Side-chain swaps in a nanobody against a putative acetyltransferase

The target is a putative acetyltransferase from Bacillota, possibly a single domain of it. The site is a largely hydrophobic stretch of strands, with loops and helices alongside.

Target sequence: MHYRIIEPKDNLILANIIRDNLKANKLDIPGTVYFDENLNNLSDFYLASPQRAYFIALDDNDNIIGGIGLAELGFMRHFQR

Starting nanobody (VHH) sequence: QVQLVESGGGSVQAGGSLRLSCAASGSTSSILIMGWYRQAPGKQRELVAAIIIERSASYADFVKGRFTISRDNAKNTVYLQMNSLKPEDTAVYYCKAVVPDPDDDFGLDEYWGQGTQVTVSS

The predicted pose of the binder on its target:
């Protein structure tokens, strides 16, 4: 497993992975991010600021298997999502 | 586990320079971010500079142009070159490393050094 920074080409793949995981855990319900259209544009949010990063997790065949988002590098306490 | 050791702090006159080092040991291959934070007495800890893998360095507005963060991957060490130091730069400087949390698909773990004192006198 290795990581790289998100690119716009990753957005649809990531949205599908995230929604599939939510569905598999019975979280495809109102109040979760399952219905958030912003999931289709994750790179826009994370690449808009040097204080943000989204790391794509890749398997040994370079298939995207998930990711980790970090939004507030500049705060004294580090908070995700 | 990651351990961080800061060094290179000390006392300098205003306008002077210091170079801080942060040596990482342990499970260092999973580090996604390394950065420098500072905390002056009675103030909250604040970001100074960070290196994110595959991206250029990030800097707080107050240090723009005066400080440079760099990484030596062979030594697992991150440096903060501090130039044109001002008395308001006086603080304890902390190194931080951010790694994936193996127990949380969307989680991150943070590791901090013990800090190194920087004192800038006028």
């Amino acid at each position: 497993m290795h990581y790289r920074i998100i690119e716009p080409k990753d957005n649809l793949i990531l949205a599908n992975i995230i929604r599939d995981n939510l569905k598999a855990n019975k979280l495809d319900i109102p109040g979760t991010v399952y219905f958030d259209e912003n999931l289709n544009n994750l790179s826009d949010f994370y690449l808009a600021s040097p204080q943000r990063a989204y790391f794509i997790a890749l398997d040994d065949n370079d298939n995207i298997i998930g990711g980790i988002g970090l939004a507030e590098l500049g705060f004294m306490r580090h908070f995700q999502r | 586990q990651v351990q961080l050791v800061e060094s290179g702090g000390g006392s300098v006159q205003a306008g002077g320079s210091l170079r801080l080092s942060c040596a990482a040991s342990g499970s260092t291959s999973s580090i996604l971010i390394m950065g420098w934070y500072r905390q002056a007495p009675g103030k909250q800890r604040e970001l100074v500079a960070a290196i994110i893998i595959e991206r250029s360095a990030s800097y707080a507005d107050f240090v723009k142009g005066r400080f440079t963060i760099s990484r030596d991957n062979a030594k697992n060490t991150v440096y903060l070159q501090m130039n044109s130091l001002k008395p308001e730069d006086t603080a304890v400087y902390y190194c931080k490393a951010v790694v994936p949390d193996p127990d949380d698909d969307f989680g991150l773990d943070e590791y901090w050094g013990q800090g190194t004192q920087v004192t800038v006198s006028s």

All structures and outcomes here are computed, and none has been tested by experiment. Numbering is sequential along each chain and follows no antibody scheme. Target residues are always introduced as such, and all others belong to the binder.

At the start, CDR1 and CDR2 cover target Y3, R4, I5 and F55, CDR3 reaches target Y3, I68, L70 and R81, and framework Y37 hydrogen-bonds to the backbone of target L73. Each step is compared with the parent, the best design so far, and only swaps that improve on it are carried forward.

Step 1 is F106L/E110Y in CDR3, where F106 rests on target R81 and E110 has no steady partner. It would seem that the pair leaves predicted affinity about where it was. L106 meets target G67 and Q80, while Y110 only grazes the surface, which suggests an even trade of contacts.

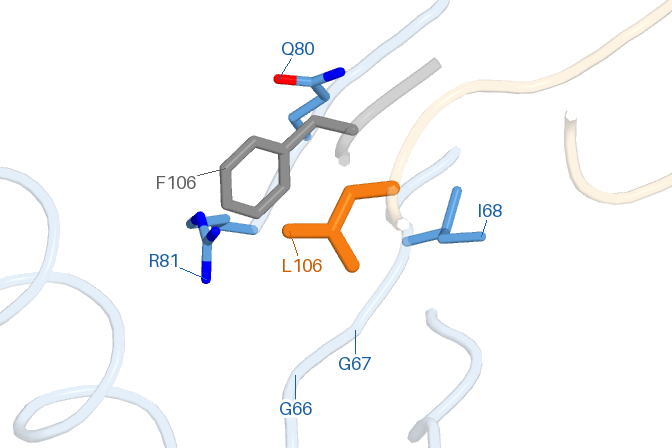
F106L near target G67, Q80 and R81, with the old side chain gray, the new one orange and target residues blue. In every panel, a dashed line is a polar contact in that particular model; the discussion ignores those that don't recur across predictions.

Step 2 is D105P/L108M, also in CDR3. D105 makes no lasting contact, and L108 lies against target I68 and L70. The variant's predicted affinity comes out ahead, and it becomes the parent. M108 keeps the same partners, while P105 sits on target M1 and I65 and forms a main-chain hydrogen bond with target G67. Neighboring F106 gains target I17 and I18. Proline may stiffen the loop in a shape that suits this nonpolar patch, although its effect is not isolated.

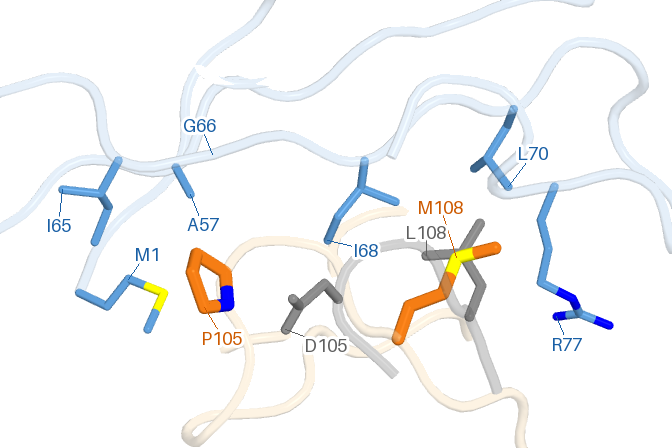
D105P and L108M among target M1, I65, I68 and L70.

Step 3 is S58N/E110D. S58 in CDR2 brushes target P50, Q51 and L73, and E110 is unengaged. Taken together, the swaps appear roughly neutral for modelled binding. N58 hydrogen-bonds to the backbone of target Q51 and D110 forms a salt bridge with target R77, but lost CDR1 packing on target Y3 and F55 may offset these gains.

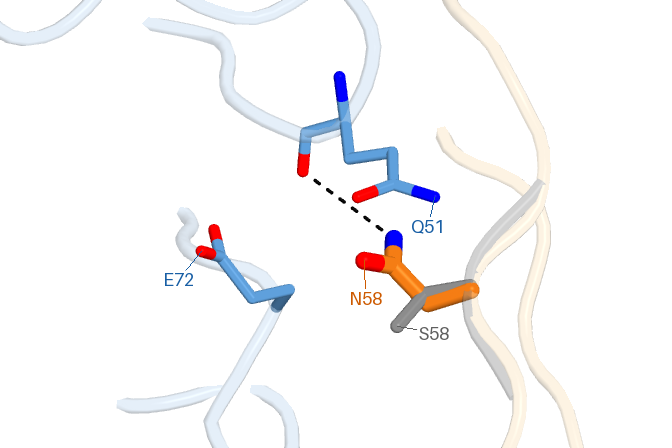
S58N near target Q51 and E72, with the old binder superposed on the new pose.

Step 4 is S56P/V98S. S56 in CDR2 has no steady contact, and V98 in CDR3 lightly touches target L70. Introducing the pair is predicted to lower binding. Neither new residue engages the target, and M108 loses target L70. Serine is probably a poor neighbor for that leucine, though proline could also strain CDR2.

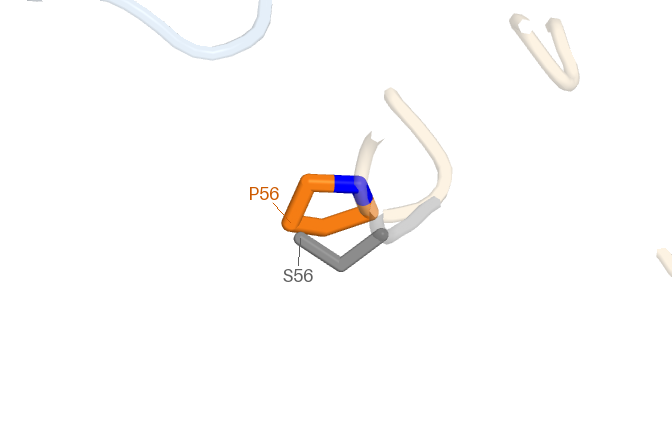
S56P, with no target residue close enough to be drawn.

Step 5 is A50L/F106Y. A50 in CDR2 grazes target L73, and F106 lies against target I17, I18, G66 and G67. Compared with the parent, the swaps produce looser computed binding. Y106 retains only target G66, L50 just reaches target Q51, and framework L47 loses target L73. The hydroxyl may be unwelcome beside the isoleucines, or the larger L50 may disturb its neighbors.

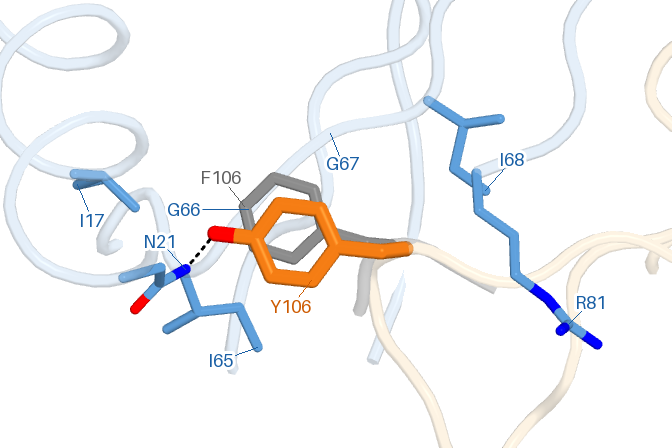
F106Y near target I17, N21, G66 and G67.

Step 6 is I53L/S58N in CDR2, where I53 contacts target F55 and S58 skims target P50, Q51 and L73. The variant is predicted to be a better binder and replaces the parent. L53 spans target R4, I5 and F55, and N58 hydrogen-bonds to the backbone of target P50, although I52 and R55 give up contacts. Leucine branches farther from the backbone than isoleucine, which may help it reach across the strands.

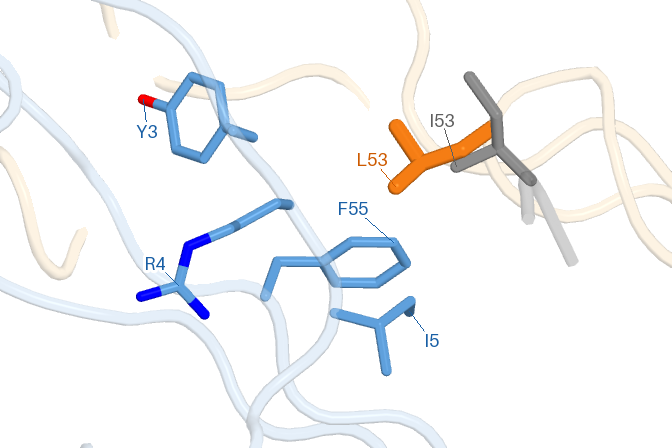
I53L beside target Y3, R4, I5 and F55.

Step 7 is Y59K/P105D. Y59 in CDR2 grazes target Q51, while P105 holds target M1, I65 and G67. The pair would seem to leave predicted affinity far lower, and no reliable pose emerges. Losing the proline is a plausible cause, but the starting design docks with D105, so Y59K may contribute.

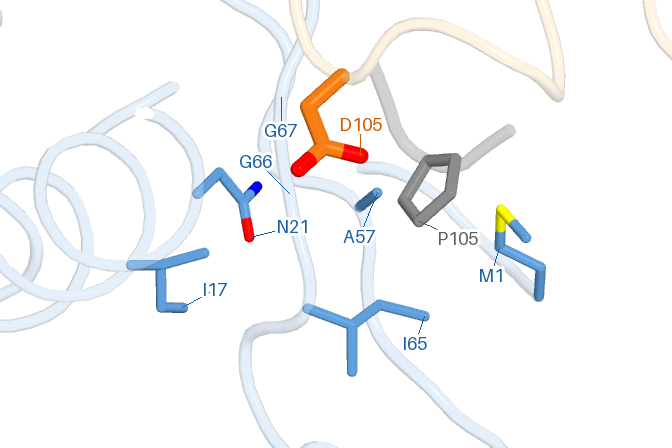
P105D, overlaid on the parent's pose, near target M1, I65 and G67.

Step 8 is I33V/V98S. I33 in CDR1 contacts target F55 and L70, and V98 now also rests on that leucine. Set against the parent, the variant comes out behind in computed affinity. V33 keeps only target F55 and S98 has no steady partner, so thinner nonpolar cover of target L70 is the likely cost.

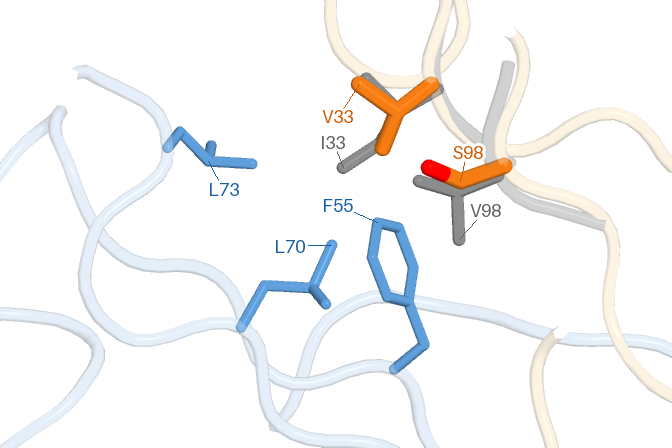
I33V and V98S near target F55, L70 and L73.

Step 9 is N58K/P105G, at residues that hydrogen-bond to the backbone of target P50 and G67, respectively. Together, the swaps appear to disfavor modelled binding strongly. The binder cannot be placed with confidence, so new contacts are unknown. Glycine may slacken CDR3, and lysine may be too long to replace the asparagine.

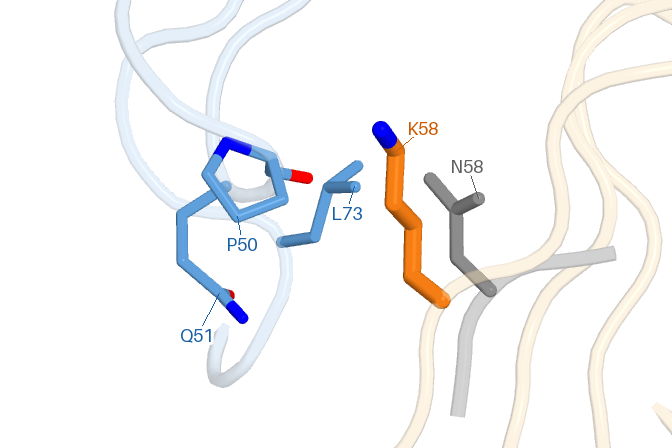
N58K near target P50, Q51 and L73.

Step 10 is L53F/V98T. L53 covers target R4, I5 and F55, and V98 meets target L70. Introducing both is expected to lower binding sharply. The pose shifts, and neither new residue keeps a steady contact. The ring may be too bulky for the leucine's place, while threonine puts a hydroxyl where valine offers a methyl group.

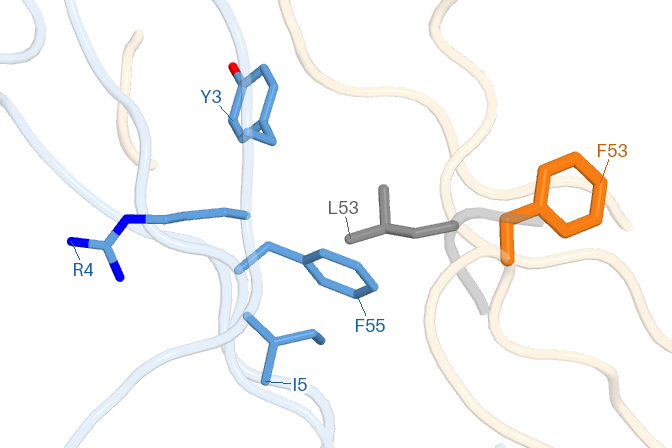
L53F beside target Y3, R4, I5 and F55.

Step 11 is I52M/P105Y. I52 in CDR2 leans on target F55, and P105 on target M1 and I65. These swaps produce far looser predicted binding than the parent's, with no dependable pose. Tyrosine cannot constrain the backbone as proline does, which may matter, though the methionine's share is unknown.

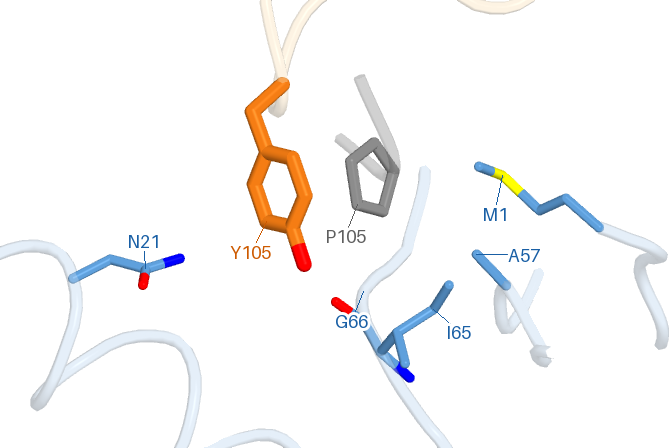
P105Y, overlaid on the parent's pose, near target M1, N21 and I65.

Step 12 is N58T/M108L. N58 bonds to the backbone of target P50, and M108 contacts target I68. The variant is modelled as a much worse binder than the parent. Yet T58 preserves the hydrogen bond and L108 touches target I68 and L70, so the contacts do not explain the drop.

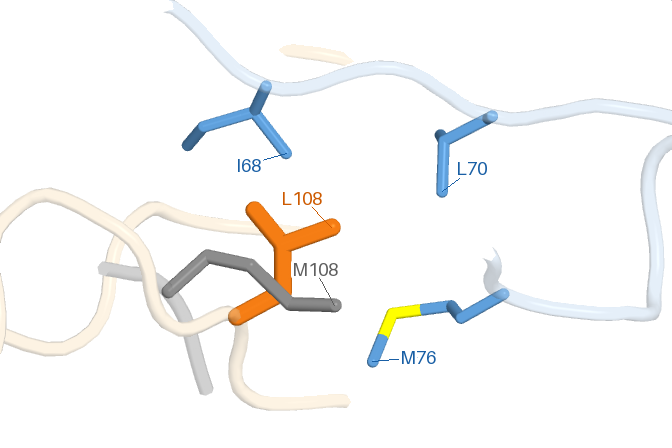
M108L near target I68, L70 and M76.

Step 13 is L53S/P100V. L53 lies across target R4, I5 and F55, and P100 in CDR3 sits on target Y3. It would seem that predicted affinity ends up far lower, and no trustworthy pose is found. Serine probably offers too little nonpolar surface, and removing the proline may reshape CDR3.

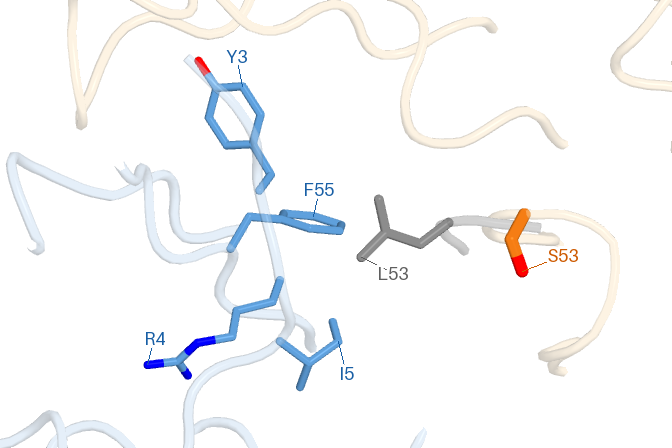
L53S, overlaid on the parent's pose, near target Y3, R4, I5 and F55.

Step 14 is L53Y/V98L, replacing the leucine on target R4, I5 and F55 and the valine on target L70. The variant's computed affinity falls behind the parent's. L98 keeps target L70 and adds target M76, but Y53 makes no steady contact, which points to a poorly fitting ring as the likelier cause.

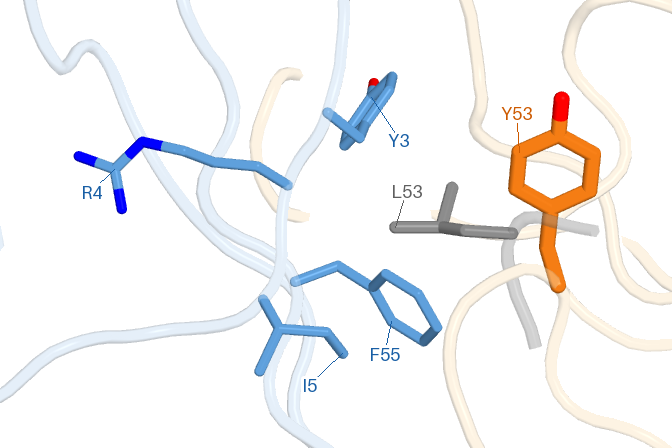
L53Y beside target Y3, R4, I5 and F55.

Step 15 is I33L/F106W. I33 contacts target F55 and L70, and F106 contacts target I17, I18, G66 and G67. Taken as a pair, the swaps appear to favor predicted binding, and both pass into the parent. W106 keeps those partners and adds target L14. L33 only skims target L70 and L73, but I52 gains target I5 and L53 gains target Y3. The larger indole plausibly fills more of the space between helix and strand, though better seating of CDR2 may also count.

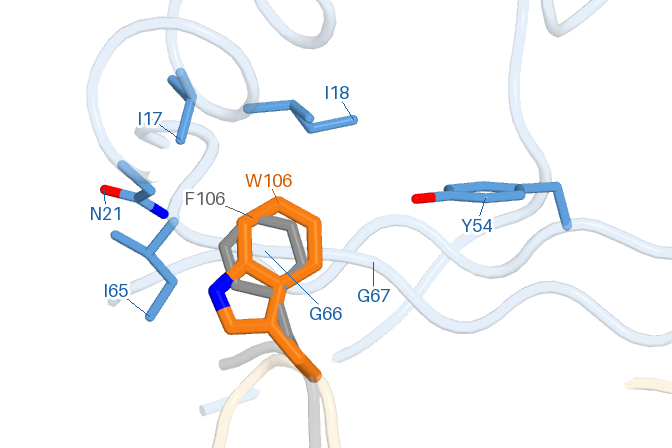
F106W among target I17, I18, G66 and G67.

Step 16 is L33M/L53Y. L33 lightly touches target L70 and L73, while L53 covers target Y3, R4, I5 and F55. Introducing the swaps is predicted to reduce binding. M33 settles on target L73, but the pose shifts and Y53 merely brushes target I5 and F55, again suggesting that a ring fits badly here.

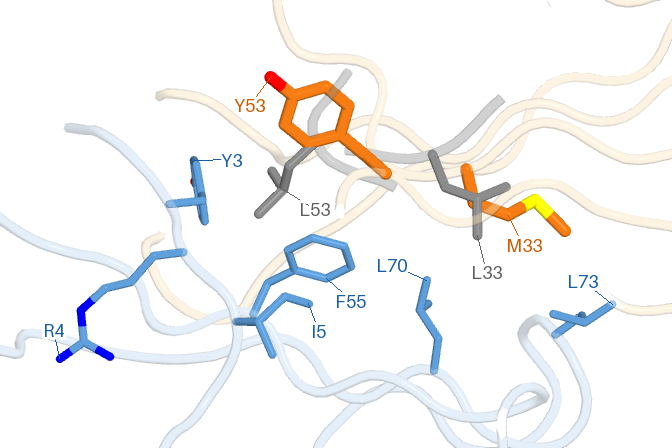
L33M and L53Y near target Y3, I5, F55 and L73.

Step 17 is V98Y/P100W, at residues resting on target L70 and Y3, respectively. Relative to the parent, the pair produces much looser modelled binding. Y98 meets target F75, and W100 spreads over a patch including target Y3, F55 and I68. However, the pose moves, and L32, L47 and I52 lose contacts. The large rings seem to gain their packing by displacing the rest of the binder.

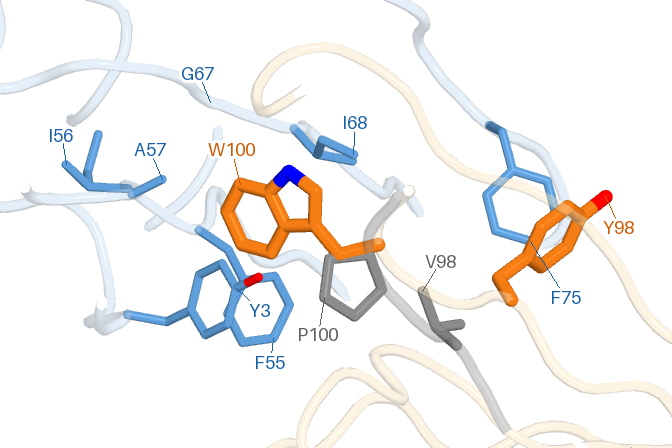
V98Y and P100W among target Y3, F55, I68 and F75.

Step 18 is K96M/Y111V in CDR3. K96 grazes target L73, and Y111 has no steady partner. The variant is predicted to be about as good a binder as the parent, which is retained. M96 and Y37 gain target M76, perhaps balancing lost contacts with target Y3, I5 and Q51.

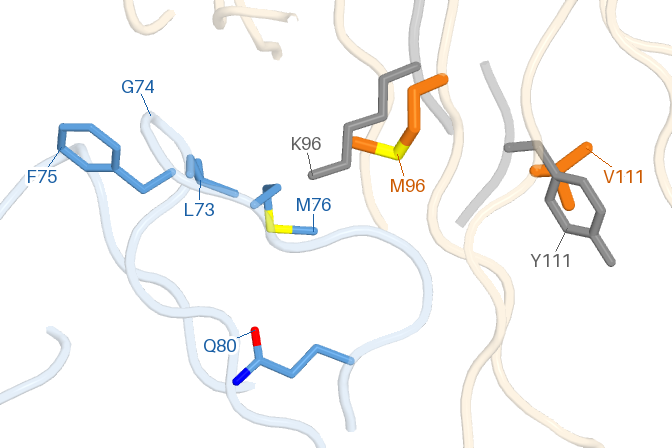
K96M and Y111V, with target L73, G74, F75 and M76.

Step 19 is P100F/P105Q, exchanging the proline on target Y3 and the one on target M1, I65 and G67. The swaps would seem to leave computed affinity far lower, with no credible pose to inspect. CDR3 may rely on one or both prolines for its shape.

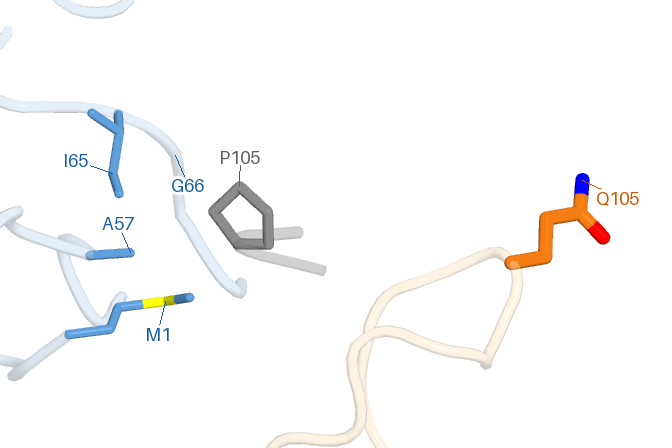
P105Q, overlaid on the parent's pose, near target M1, A57, I65 and G66.

The best design overall comes from step 15 and carries I33L/I53L/S58N/D105P/F106W/L108M. It is predicted to bind far better than the start, with moderate confidence in the modelled interface.

Final sequence: QVQLVESGGGSVQAGGSLRLSCAASGSTSSILLMGWYRQAPGKQRELVAAIILERSANYADFVKGRFTISRDNAKNTVYLQMNSLKPEDTAVYYCKAVVPDPDDPWGMDEYWGQGTQVTVSS

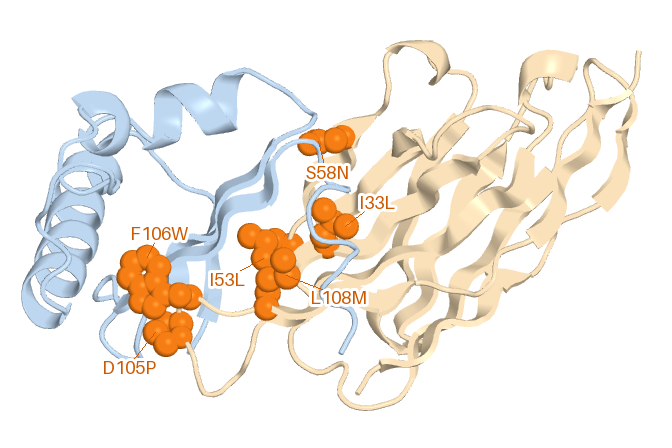
The final complex, with the target pale blue, the binder pale orange and side chains that differ from the start as orange spheres.

The predictions favor well-fitted nonpolar packing supported by hydrogen bonds to the target's backbone, although the swaps come in pairs and each single-position preference is an inference. In CDR3, they favor proline at 105 against target M1, I65 and G67, a large hydrophobic ring such as tryptophan at 106 against target L14, I17 and I18, and methionine at 108 on target I68 and M76. Compact V98 and P100 suit target L70 and Y3. In CDR2, they favor leucine at 53, which joins I52 and CDR1 residue L32 over target Y3, I5 and F55. N58 and Y37 supply hydrogen bonds to the backbone of target P50 and L73.

The same predictions argue against replacing P100 or P105, placing an aromatic or small polar residue at 53, or making 98 polar. Swaps at 96, 110 and 111 bring no evident predicted gain, and added bulk is disfavored when it moves the binder out of its pose.